# A minibinder against an archaeal NifU domain protein

The target is a nitrogen-fixing NifU domain protein from Archaea, or possibly one domain of it: MTNLGYTEKVLDHFKNPRNPGRIEDADVTARVGSAACGDMVQLYMKVNPETEVIEDIKFESFGCAANIASTSATTELAKGKTLEEARGIHFKDVVEELGGLPKQKVHCAQLATSGLKAAIMKYEAIKGKRSIDEDFVRRMMTGVLDPAKGLNIVAAKRVDGIEVEGRRVRVVLSQDLDPETRATMAQDVVGALSGLDLEVSVEGAPGSGEMAQDK

The starting design is a 69-residue minibinder: DTEVFFVEIPVPKEELPEAIERAKKLAREIAKNYKRIEIIFRFNYGDKSADLDAYRVEKRPLHFTLAEL

The predicted pose of the binder on its target:
Amino acid sequence: MTNLGYTEKVLDHFKNPRNPGRIEDADVTARVGSAACGDMVQLYMKVNPETEVIEDIKFESFGCAANIASTSATTELAKGKTLEEARGIHFKDVVEELGGLPKQKVHCAQLATSGLKAAIMKYEAIKGKRSIDEDFVRRMMTGVLDPAKGLNIVAAKRVDGIEVEGRRVRVVLSQDLDPETRATMAQDVVGALSGLDLEVSVEGAPGSGEMAQDK
Amino acid sequence: DTEVFFVEIPVPKEELPEAIERAKKLAREIAKNYKRIEIIFRFNYGDKSADLDAYRVEKRPLHFTLAEL
């Protein structure tokens, strides 16, 4: 354990990440976090369609040591598991695998496991086993972070509305955000819902939000 | 060229803003030698602490966050 509370396992995962990189022909990808603050995780997964075993999983992250280590450990815990088993992976399992995390870094394990759950939910939707309704979209939105509050945008009360009609998804972001922050958050929302053959619109989007002059 | 550094700094509360700026300058100098790095400066002032967390991955600019503990 280091003086700042990083364990030898955290340092090892940071210096020698497991499953780094992309999967070019992934069955599903999931993007969680916030591009604005650098806490961004992209997961790539290949799943056996008959057994539902996660045959391959990889990640990209540009965050701090705890972010990279948490995502590295999450991919190791998930690889070789069925989707049902992997769904049961809790952020505390990741913290335990790493031998602990400083209190102010526990959210990195939460982000990593939310990325895994998002990937599983998206795969189930792609396979027609999960409906894409308001609840689905809201759960995907919990993977998008509000950098100003250190919370996901649902918890931060940044999502004013969700409407789903067939393949069309409309997300309404809070008008309390400055236009630049809202624009970045809108991009993160679109990214979180990507790969599902959806027509996504985000209202309160950049350049013409309610916080600007009346338009 | 991948490292994590931890620096603990006792400081009077009134000097904390200046200490933070000096730490940022130091972090920028140290980071020149690393492609992937995190430097955590823990400032202790009385019975309180704050962490200045500086990190960079590859060619990205050095990112700073400040949090009271």
């Amino acid at each position: 354990m280091t003086n700042l509370g990083y364990t030898e396992k955290v340092l090892d995962h940071f210096k020698n990440p497991r499953n780094p990189g992309r999967i070019e022909d992934a069955d599903v990808t999931a993007r969680v976090g916030s591009a604005a603050c650098g806490d961004m995780v992209q997961l790539y997964m290949k799943v056996n369609p008959e057994t539902e075993v996660i045959e391959d999983i990889k990640f990209e992250s540009f965050g701090c040591a705890a972010n990279i280590a948490s995502t590295s450990a999450t991919t190791e815990l998930a690889k070789g598991k069925t989707l049902e088993e992997a769904r049961g992976i809790h952020f505390k399992d990741v913290v335990e695998e790493l031998g602990g995390l400083p209190k102010q870094k526990v959210h990195c394990a939460q982000l990593a496991t939310s990325g895994l759950k998002a990937a599983i939910m998206k795969y189930e939707a792609i396979k027609g086993k999960r409906s894409i309704d308001e609840d689905f979209v809201r759960r995907m939105m919990t993977g998008v972070l509000d950098p100003a509050k250190g919370l996901n945008i649902v918890a931060a009360k940044r999502v004013d509305g969700i409407e789903v009609e067939g393949r069309r998804v409309r997300v309404v972001l809070s008008q309390d955000l400055d236009p630049e922050t809202r624009a970045t958050m809108a991009q993160d929302v679109v990214g979180a819902l990507s790969g599902l053959d959806l027509e996504v619109s985000v209202e309160g989007a950049p350049g013409s939000g309610e916080m600007a002059q009346d338009k | 060229d991948t490292e994590v550094f931890f620096v603990e700094i006792p400081v009077p509360k009134e000097e904390l803003p200046e200490a933070i700026e000096r730490a940022k300058k130091l972090a920028r100098e140290i980071a020149k030698n690393y492609k992937r790095i995190e430097i955590i400066f823990r400032f202790n002032y009385g019975d309180k602490s704050a962490d200045l967390d500086a990190y960079r991955v590859e060619k990205r600019p050095l990112h700073f966050t400040l949090a009271e503990l």

All structures and binding outcomes here come from computation, not from measurement.

The binder lays its β-sheet across a site built from loops and helices. On one side, its first two strands cover the target's Leu4, Tyr6, Leu11 and Phe14, with Lys15 at the rim. On the other, its third and fourth strands meet the target's Cys37 and the loop from Phe62 to Cys64. Between them, binder Glu38 and Asp53 both pair with target Lys105. Each variant is made from the best design so far, the incumbent, and compared with it.

## Phe6Ile

Binder Phe6, on the first strand, rests against target Asn3 and Leu4. When isoleucine is introduced, the predicted complex is about as tight as before, and the starting design stays. Ile6 keeps only the Leu4 contact, while binder Arg42 also reaches that leucine and binder Tyr55 gains a hydrogen bond to target Asp39. An aromatic ring seems dispensable here.

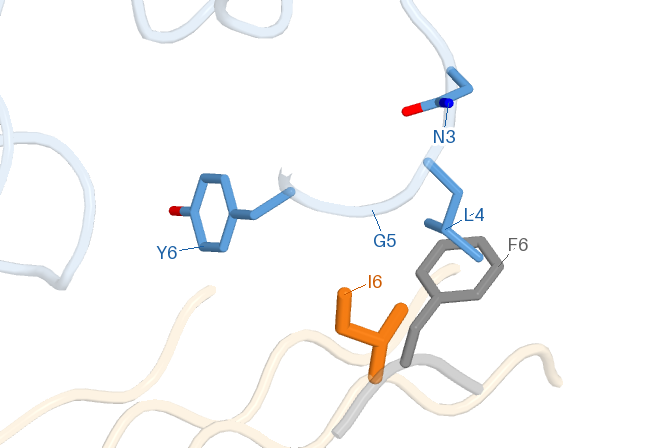
Phe6Ile beside target Asn3, Leu4 and Tyr6, with the old side chain gray, the new one orange and target residues blue. Dashes in these pictures mark polar contacts in a single prediction; the discussion ignores those that don't recur across predictions.

## Tyr55Lys

Binder Tyr55, on the third strand, lies over target Gly63 and Cys64 and hydrogen-bonds to the backbone of target Cys37. For lysine, the model expects binding to fall sharply. The variant cannot be placed reliably on the target and is dropped. A thin, charged chain is probably a poor substitute for a ring on the flat surface that a glycine offers.

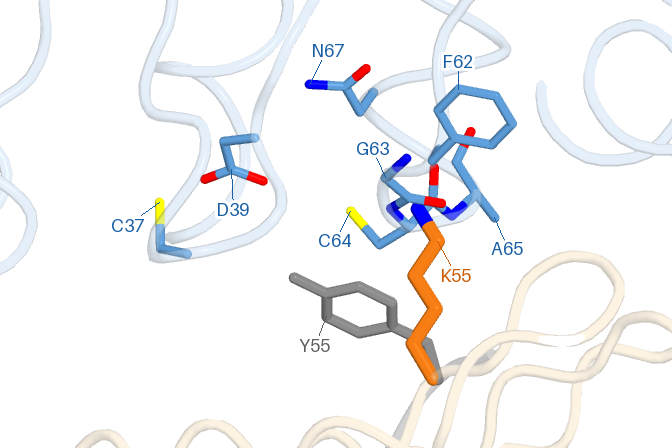
Tyr55Lys, overlaid on the earlier design's pose, near target Cys37, Gly63 and Cys64.

## Arg36Glu/Glu38Asp/Ile40Phe/Leu69Val

On the binder's second strand, Arg36 leans on target Phe14 and hydrogen-bonds to its backbone, and Ile40 touches target Leu4. Between them, Glu38 hydrogen-bonds to the target's Tyr6 and Ala65 backbone, contacts its Cys64 and pairs with its Lys105. The binder's terminal Leu69 has no regular partner.

This variant is predicted to be a far weaker binder than the incumbent and is discarded. No dependable binding mode emerges. Shortening Glu38 may pull its carboxylate away from its partners, but the four changes cannot be separated.

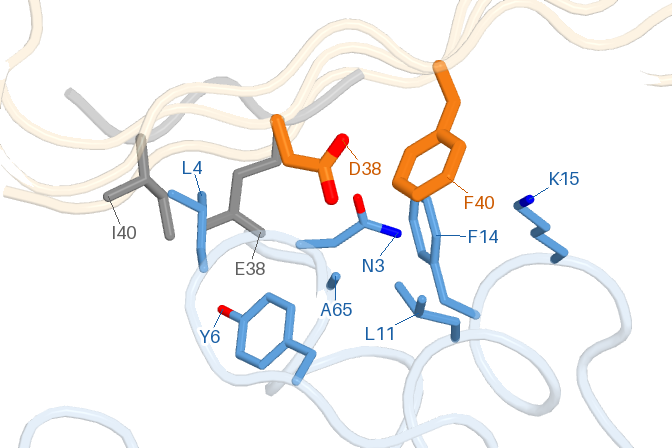
Glu38Asp and Ile40Phe among target Leu4, Tyr6, Phe14 and Ala65.

## Tyr55Trp

This change enlarges the ring over target Gly63 and Cys64 and removes the hydroxyl of a residue that bonds to the target's Cys37 backbone. Per the model, binding moves upward, and the variant becomes the incumbent. Trp55 loses the hydrogen bond but covers the same two loop residues, which suggests that a broad, flat face matters more than that bond.

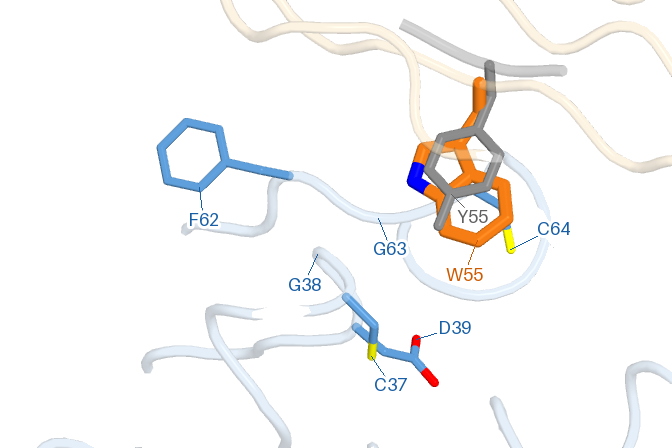
Tyr55Trp with target Cys37, Phe62, Gly63 and Cys64.

## Arg36Glu/Arg60Asn

Each of these binder arginines lies against a target ring, Arg36 on Phe14 and the loop residue Arg60 on Phe62. When both are replaced, the modelled complex is weaker, so the arginines stay. Glu36 and Asn60 only graze the rings, and the hydrogen bond to the Phe14 backbone is gone. The shorter side chains probably lack the reach, though either could account for the loss.

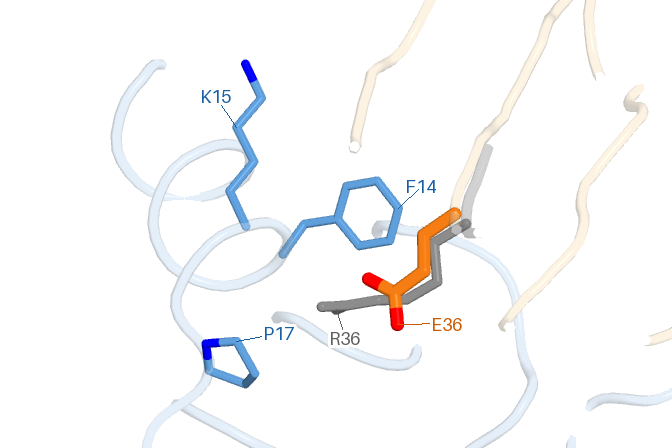
Arg36Glu beside target Phe14, Lys15 and Pro17.

## Glu3Ala/Glu38Lys/Arg60Trp/Leu69Met

Binder Glu3 and Glu38 form salt bridges with target Lys15 and Lys105 respectively, while Arg60 contacts target Phe62 and Leu69 brushes target Gln104. For this set, the model expects binding to fall steeply, and it is not kept. The pose is too uncertain to read contacts from. A lysine facing target Lys105 is the natural suspect, although it is not tested alone.

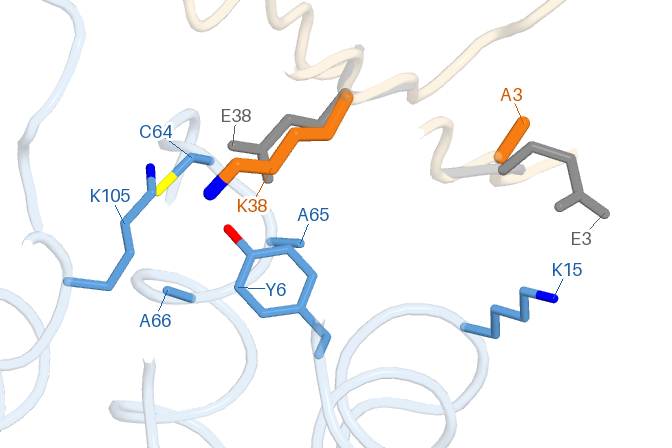
Glu38Lys and Glu3Ala, overlaid on the earlier design's pose, near target Tyr6, Lys15 and Lys105.

## Glu38Arg/Ile40Met/Asp53Leu/Leu69Tyr

Here both binder acids that hold target Lys105 change, along with Ile40, now against target Tyr6, and Leu69, at the edge of target Gln104. The variant is a much weaker binder in the prediction and is set aside. It finds no well-defined position on the target. Plausibly the lysine, stripped of both counter-charges and offered an arginine, can no longer be accommodated.

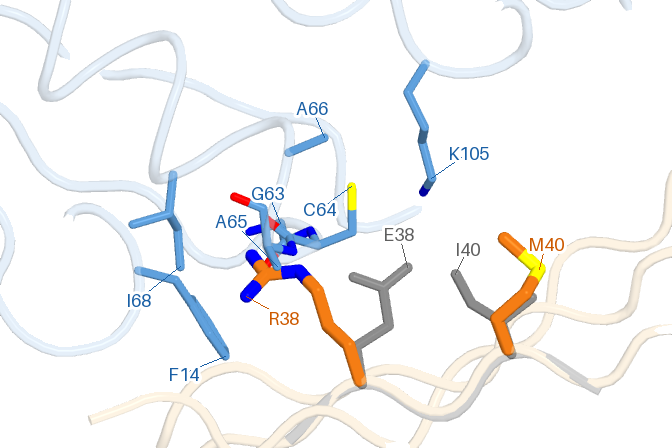
Glu38Arg and Ile40Met, overlaid on the earlier design's pose, near target Phe14, Cys64, Ala65 and Lys105.

## Phe6Glu

In the incumbent, binder Phe6 touches target Leu4. With glutamate there, computed binding moves downward, and Phe6 is retained. Glu6 still contacts the leucine, lies against target Thr2, and adds hydrogen bonds to Thr2 and the target's Asn3 backbone. These contacts do not explain the loss, though exposed hydrogen bonds may not repay the cost of taking water from a carboxylate.

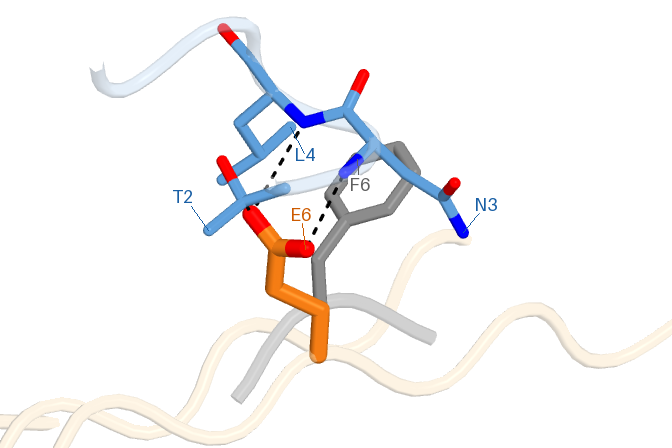
Phe6Glu beside target Thr2, Asn3 and Leu4.

## Asp53Lys/Val57Ile

On the binder's third strand, Asp53 pairs with target Lys105 and Val57 contacts target Phe62. When these changes are introduced, the predicted complex is far weaker, and the incumbent stands. There is no trustworthy pose to inspect. Reversing the charge opposite the lysine seems a likelier cause than adding one carbon to the valine.

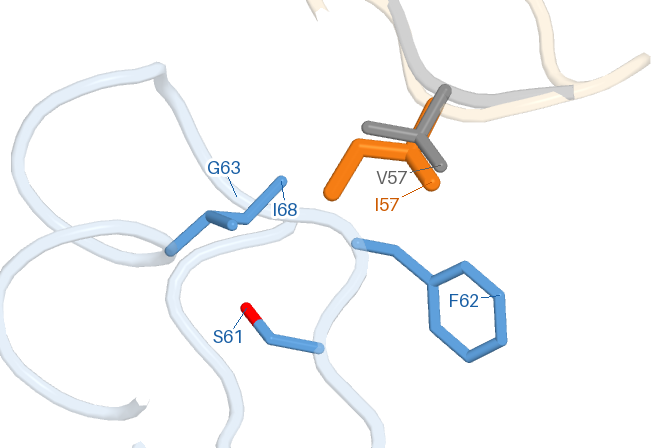
Val57Ile, overlaid on the earlier design's pose, near target Ser61, Phe62 and Ile68.

## Thr65Arg

Binder Thr65, on the fourth strand, makes no consistent contact with the target. For arginine, the model expects binding to hold roughly level, so the incumbent is unchanged. Arg65 forms a salt bridge with target Asp39, but binder Asp51 loses a hydrogen bond to target Gln104 and binder His63 no longer packs against target Cys37. Gain and losses may cancel.

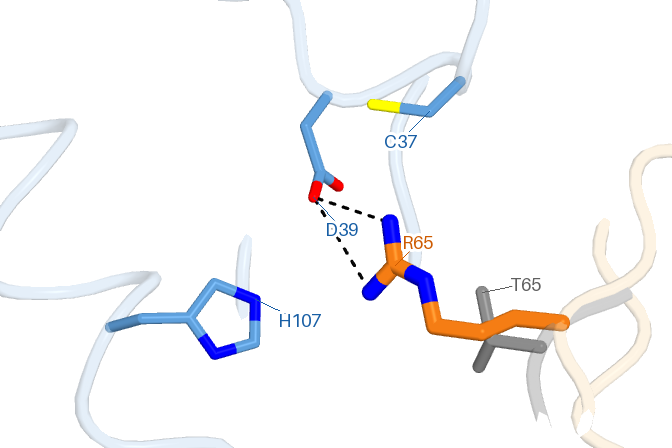
Thr65Arg with target Cys37, Asp39 and His107.

## Asp53Thr

This change puts a neutral residue in place of one of the acids paired with target Lys105. The variant is predicted to be a weaker binder and is not adopted. Thr53 hardly reaches the lysine. Binder Glu38 also loses its own salt bridge and its contact with target Cys64, settling against target Ala65. Asp53 thus appears to help hold the lysine where both acids can engage it.

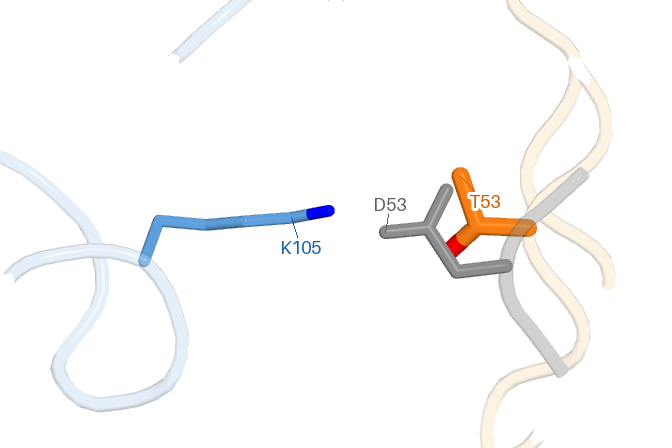
Asp53Thr beside target Lys105.

## Arg36Phe/Glu38Asp

Binder Arg36 engages target Phe14, and Glu38 links target Tyr6, Cys64, Ala65 and Lys105. Per the model, binding after these changes moves far downward, and both are discarded. The complex has no convincing arrangement. Phenylalanine cannot donate arginine's hydrogen bond, and aspartate may be too short for glutamate's network despite carrying the same charge.

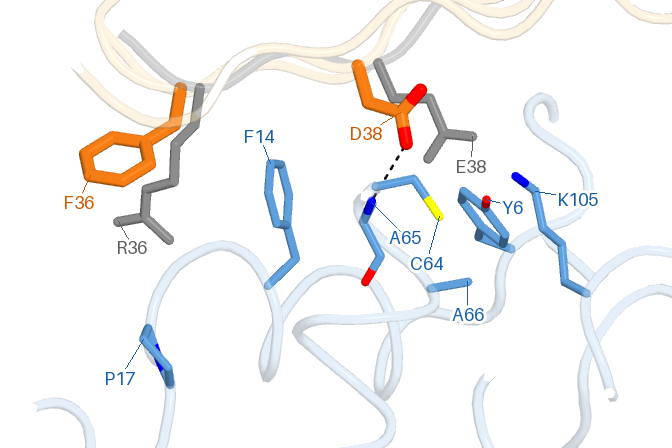
Glu38Asp and Arg36Phe among target Tyr6, Phe14, Ala65 and Lys105.

## His63Phe/Thr65Arg

Binder His63 sits on target Cys37 and Gly38 and hydrogen-bonds to the cysteine's backbone, while its strand neighbour Thr65 has no steady partner. When the pair is introduced, the modelled complex is tighter, and it becomes the incumbent.

Phe63 covers the same residues without the hydrogen bond. Arg65 pairs with target Asp39 and now also bonds to target His107. Since Thr65Arg alone was neutral, the phenylalanine seems to make the difference, either as a better nonpolar cover for the cysteine or by cooperating with the arginine.

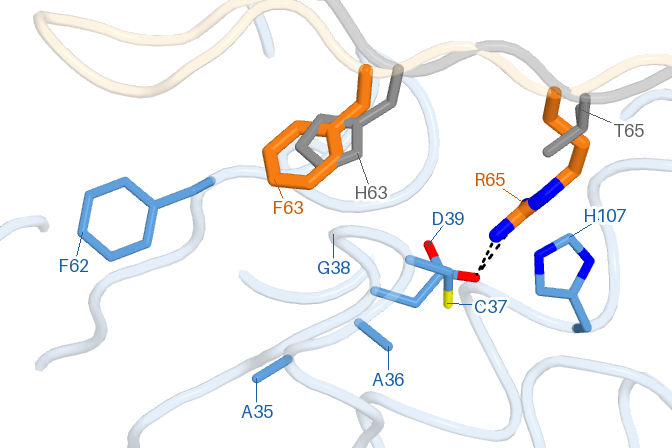
His63Phe and Thr65Arg with target Cys37, Gly38, Asp39 and His107.

## Phe6Glu/Ile37Val/Glu58Asp/Ala67Thr

Binder Phe6 lies on target Asn3 and Leu4, Ile37 skims target Phe14, and Glu58 and Ala67 make no lasting contact. For this combination, the model expects binding to rise, and all four changes are carried forward.

Glu6 contacts target Thr2 and Leu4 and hydrogen-bonds to the target's Thr2 and its Asn3 and Leu4 backbone. Binder Val37 remains marginal, Asp58 has no partner, Thr67 just reaches target Gln104, and Ile40 picks up target Tyr6. Phe6Glu alone was unfavorable in an earlier incumbent, so the gain may come from its companions or from the altered context.

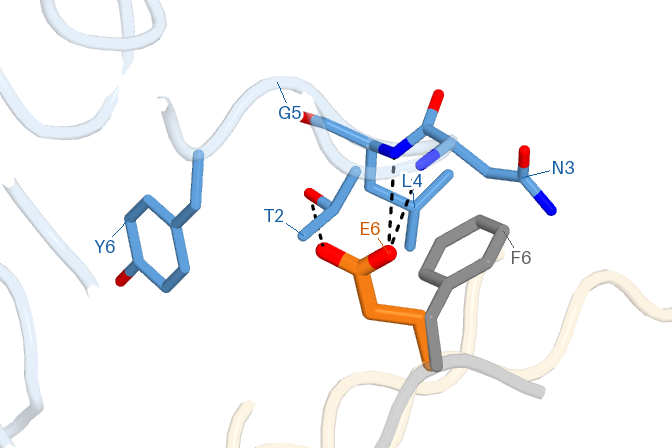
Phe6Glu alongside target residues Thr2 to Tyr6.

## Thr2Ala/Ala50Leu

Binder Thr2 touches target Phe14 and Lys15, whereas Ala50, on the third strand, has no regular target contact. The variant is predicted to be a stronger binder and takes over as incumbent. Ala2 keeps only the lysine contact, Leu50 gains none, and binder Arg36 adds a hydrogen bond to the target's Lys15 backbone. The smaller residue may let Arg36 settle closer, but an indirect effect of Leu50 is also possible.

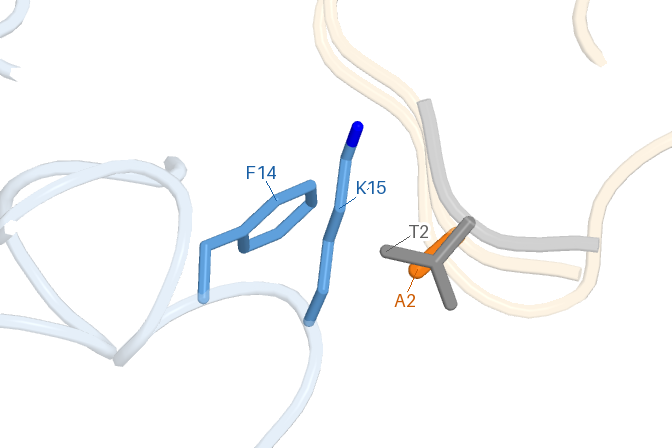
Thr2Ala beside target Phe14 and Lys15.

## Trp55Glu

Binder Trp55 now spans target Gly38, Gly63 and Cys64 and hydrogen-bonds to the target's Phe62 backbone. With glutamate, computed binding moves steeply downward, so tryptophan stays.

Glu55 still touches target Gly63 and Cys64 and bonds to the latter's backbone, but no longer reaches target Gly38. Binder Arg36 trades its bond to target Lys15 for contact with target Ile68, and Arg65 trades target His107 for the target's Cys37 backbone. As with lysine, a flexible charged chain seems unable to replace the ring.

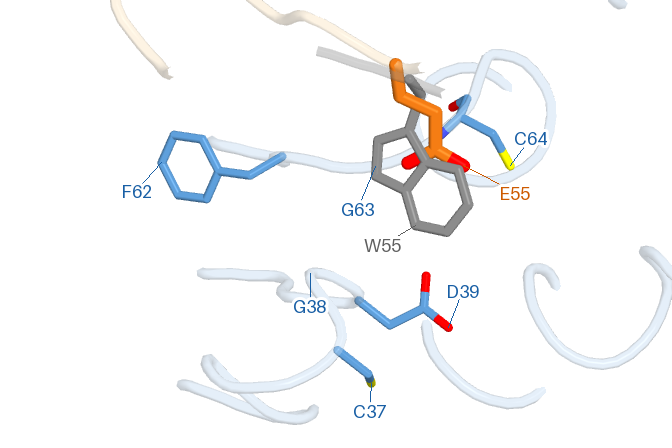
Trp55Glu with target Gly38, Phe62, Gly63 and Cys64.

## Val37Phe/Glu38Gln

Binder Val37 grazes target Phe14, and Glu38 holds its network with target Tyr6, Cys64, Ala65 and Lys105. When these changes are introduced, the predicted complex is weaker, and neither is kept. Phe37 is as peripheral as the valine, while Gln38 preserves everything except the salt bridge. That points to the missing charge, although the bulkier Phe37 could also disturb the binder's fold.

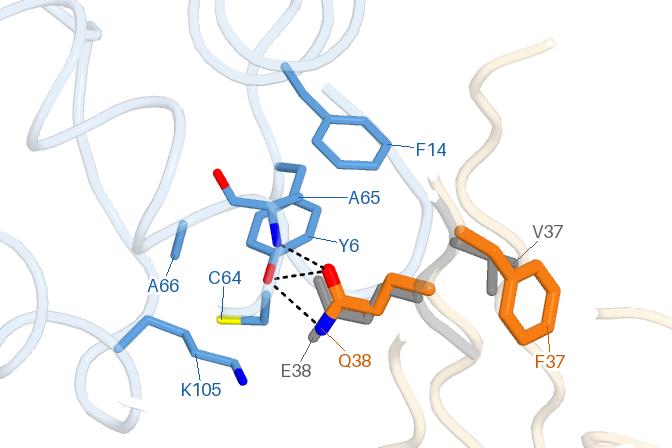
Glu38Gln and Val37Phe among target Tyr6, Phe14, Ala65 and Lys105.

## The final design

The best design overall is the Thr2Ala/Ala50Leu variant, which is predicted to bind far better than the start, with a confidently modelled interface. In full, it carries Thr2Ala/Phe6Glu/Ile37Val/Ala50Leu/Tyr55Trp/Glu58Asp/His63Phe/Thr65Arg/Ala67Thr.

Its sequence is: DAEVFEVEIPVPKEELPEAIERAKKLAREIAKNYKRVEIIFRFNYGDKSLDLDAWRVDKRPLFFRLTEL

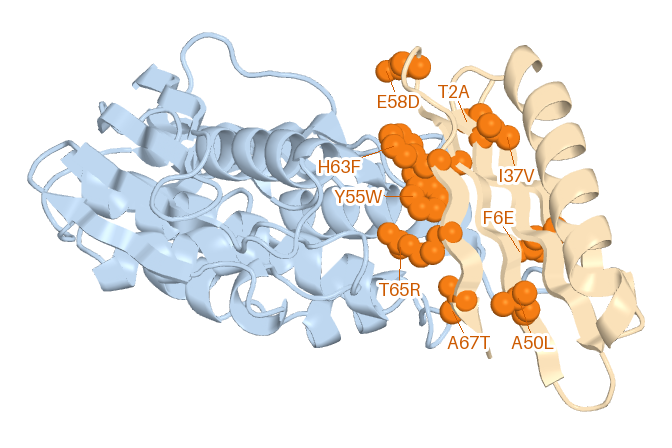
The whole final complex, with the target pale blue, the binder pale orange and side chains that differ from the start as orange spheres.

## What this target wants from a binder

The predictions favor two acids facing target Lys105: aspartate at binder position 53 and glutamate at 38, where it also reaches target Tyr6 and the Ala65 backbone. They favor aromatic faces over the target's glycines and cysteines, with binder Trp55 on Gly63 and Cys64 and binder Phe63 on Cys37 and Gly38, the latter accompanied by Arg65 toward target Asp39 and His107.

Around this core, the preferred designs keep arginines at binder positions 36 and 60 against target Phe14 and Phe62. Binder Val4, never varied, sits among target Tyr6, Leu11 and Phe14, and Glu3 pairs with target Lys15. A small residue fits at binder position 2, while the choice at position 6 is unsettled and may depend on context.

The predictions argue against a charged chain at binder position 55, and against variants that neutralize or reverse either central acid, shorten Glu38 or remove both flanking arginines. Extra hydrogen bonds alone are a poor guide, since both new aromatic residues gave one up on arrival in variants expected to bind more tightly.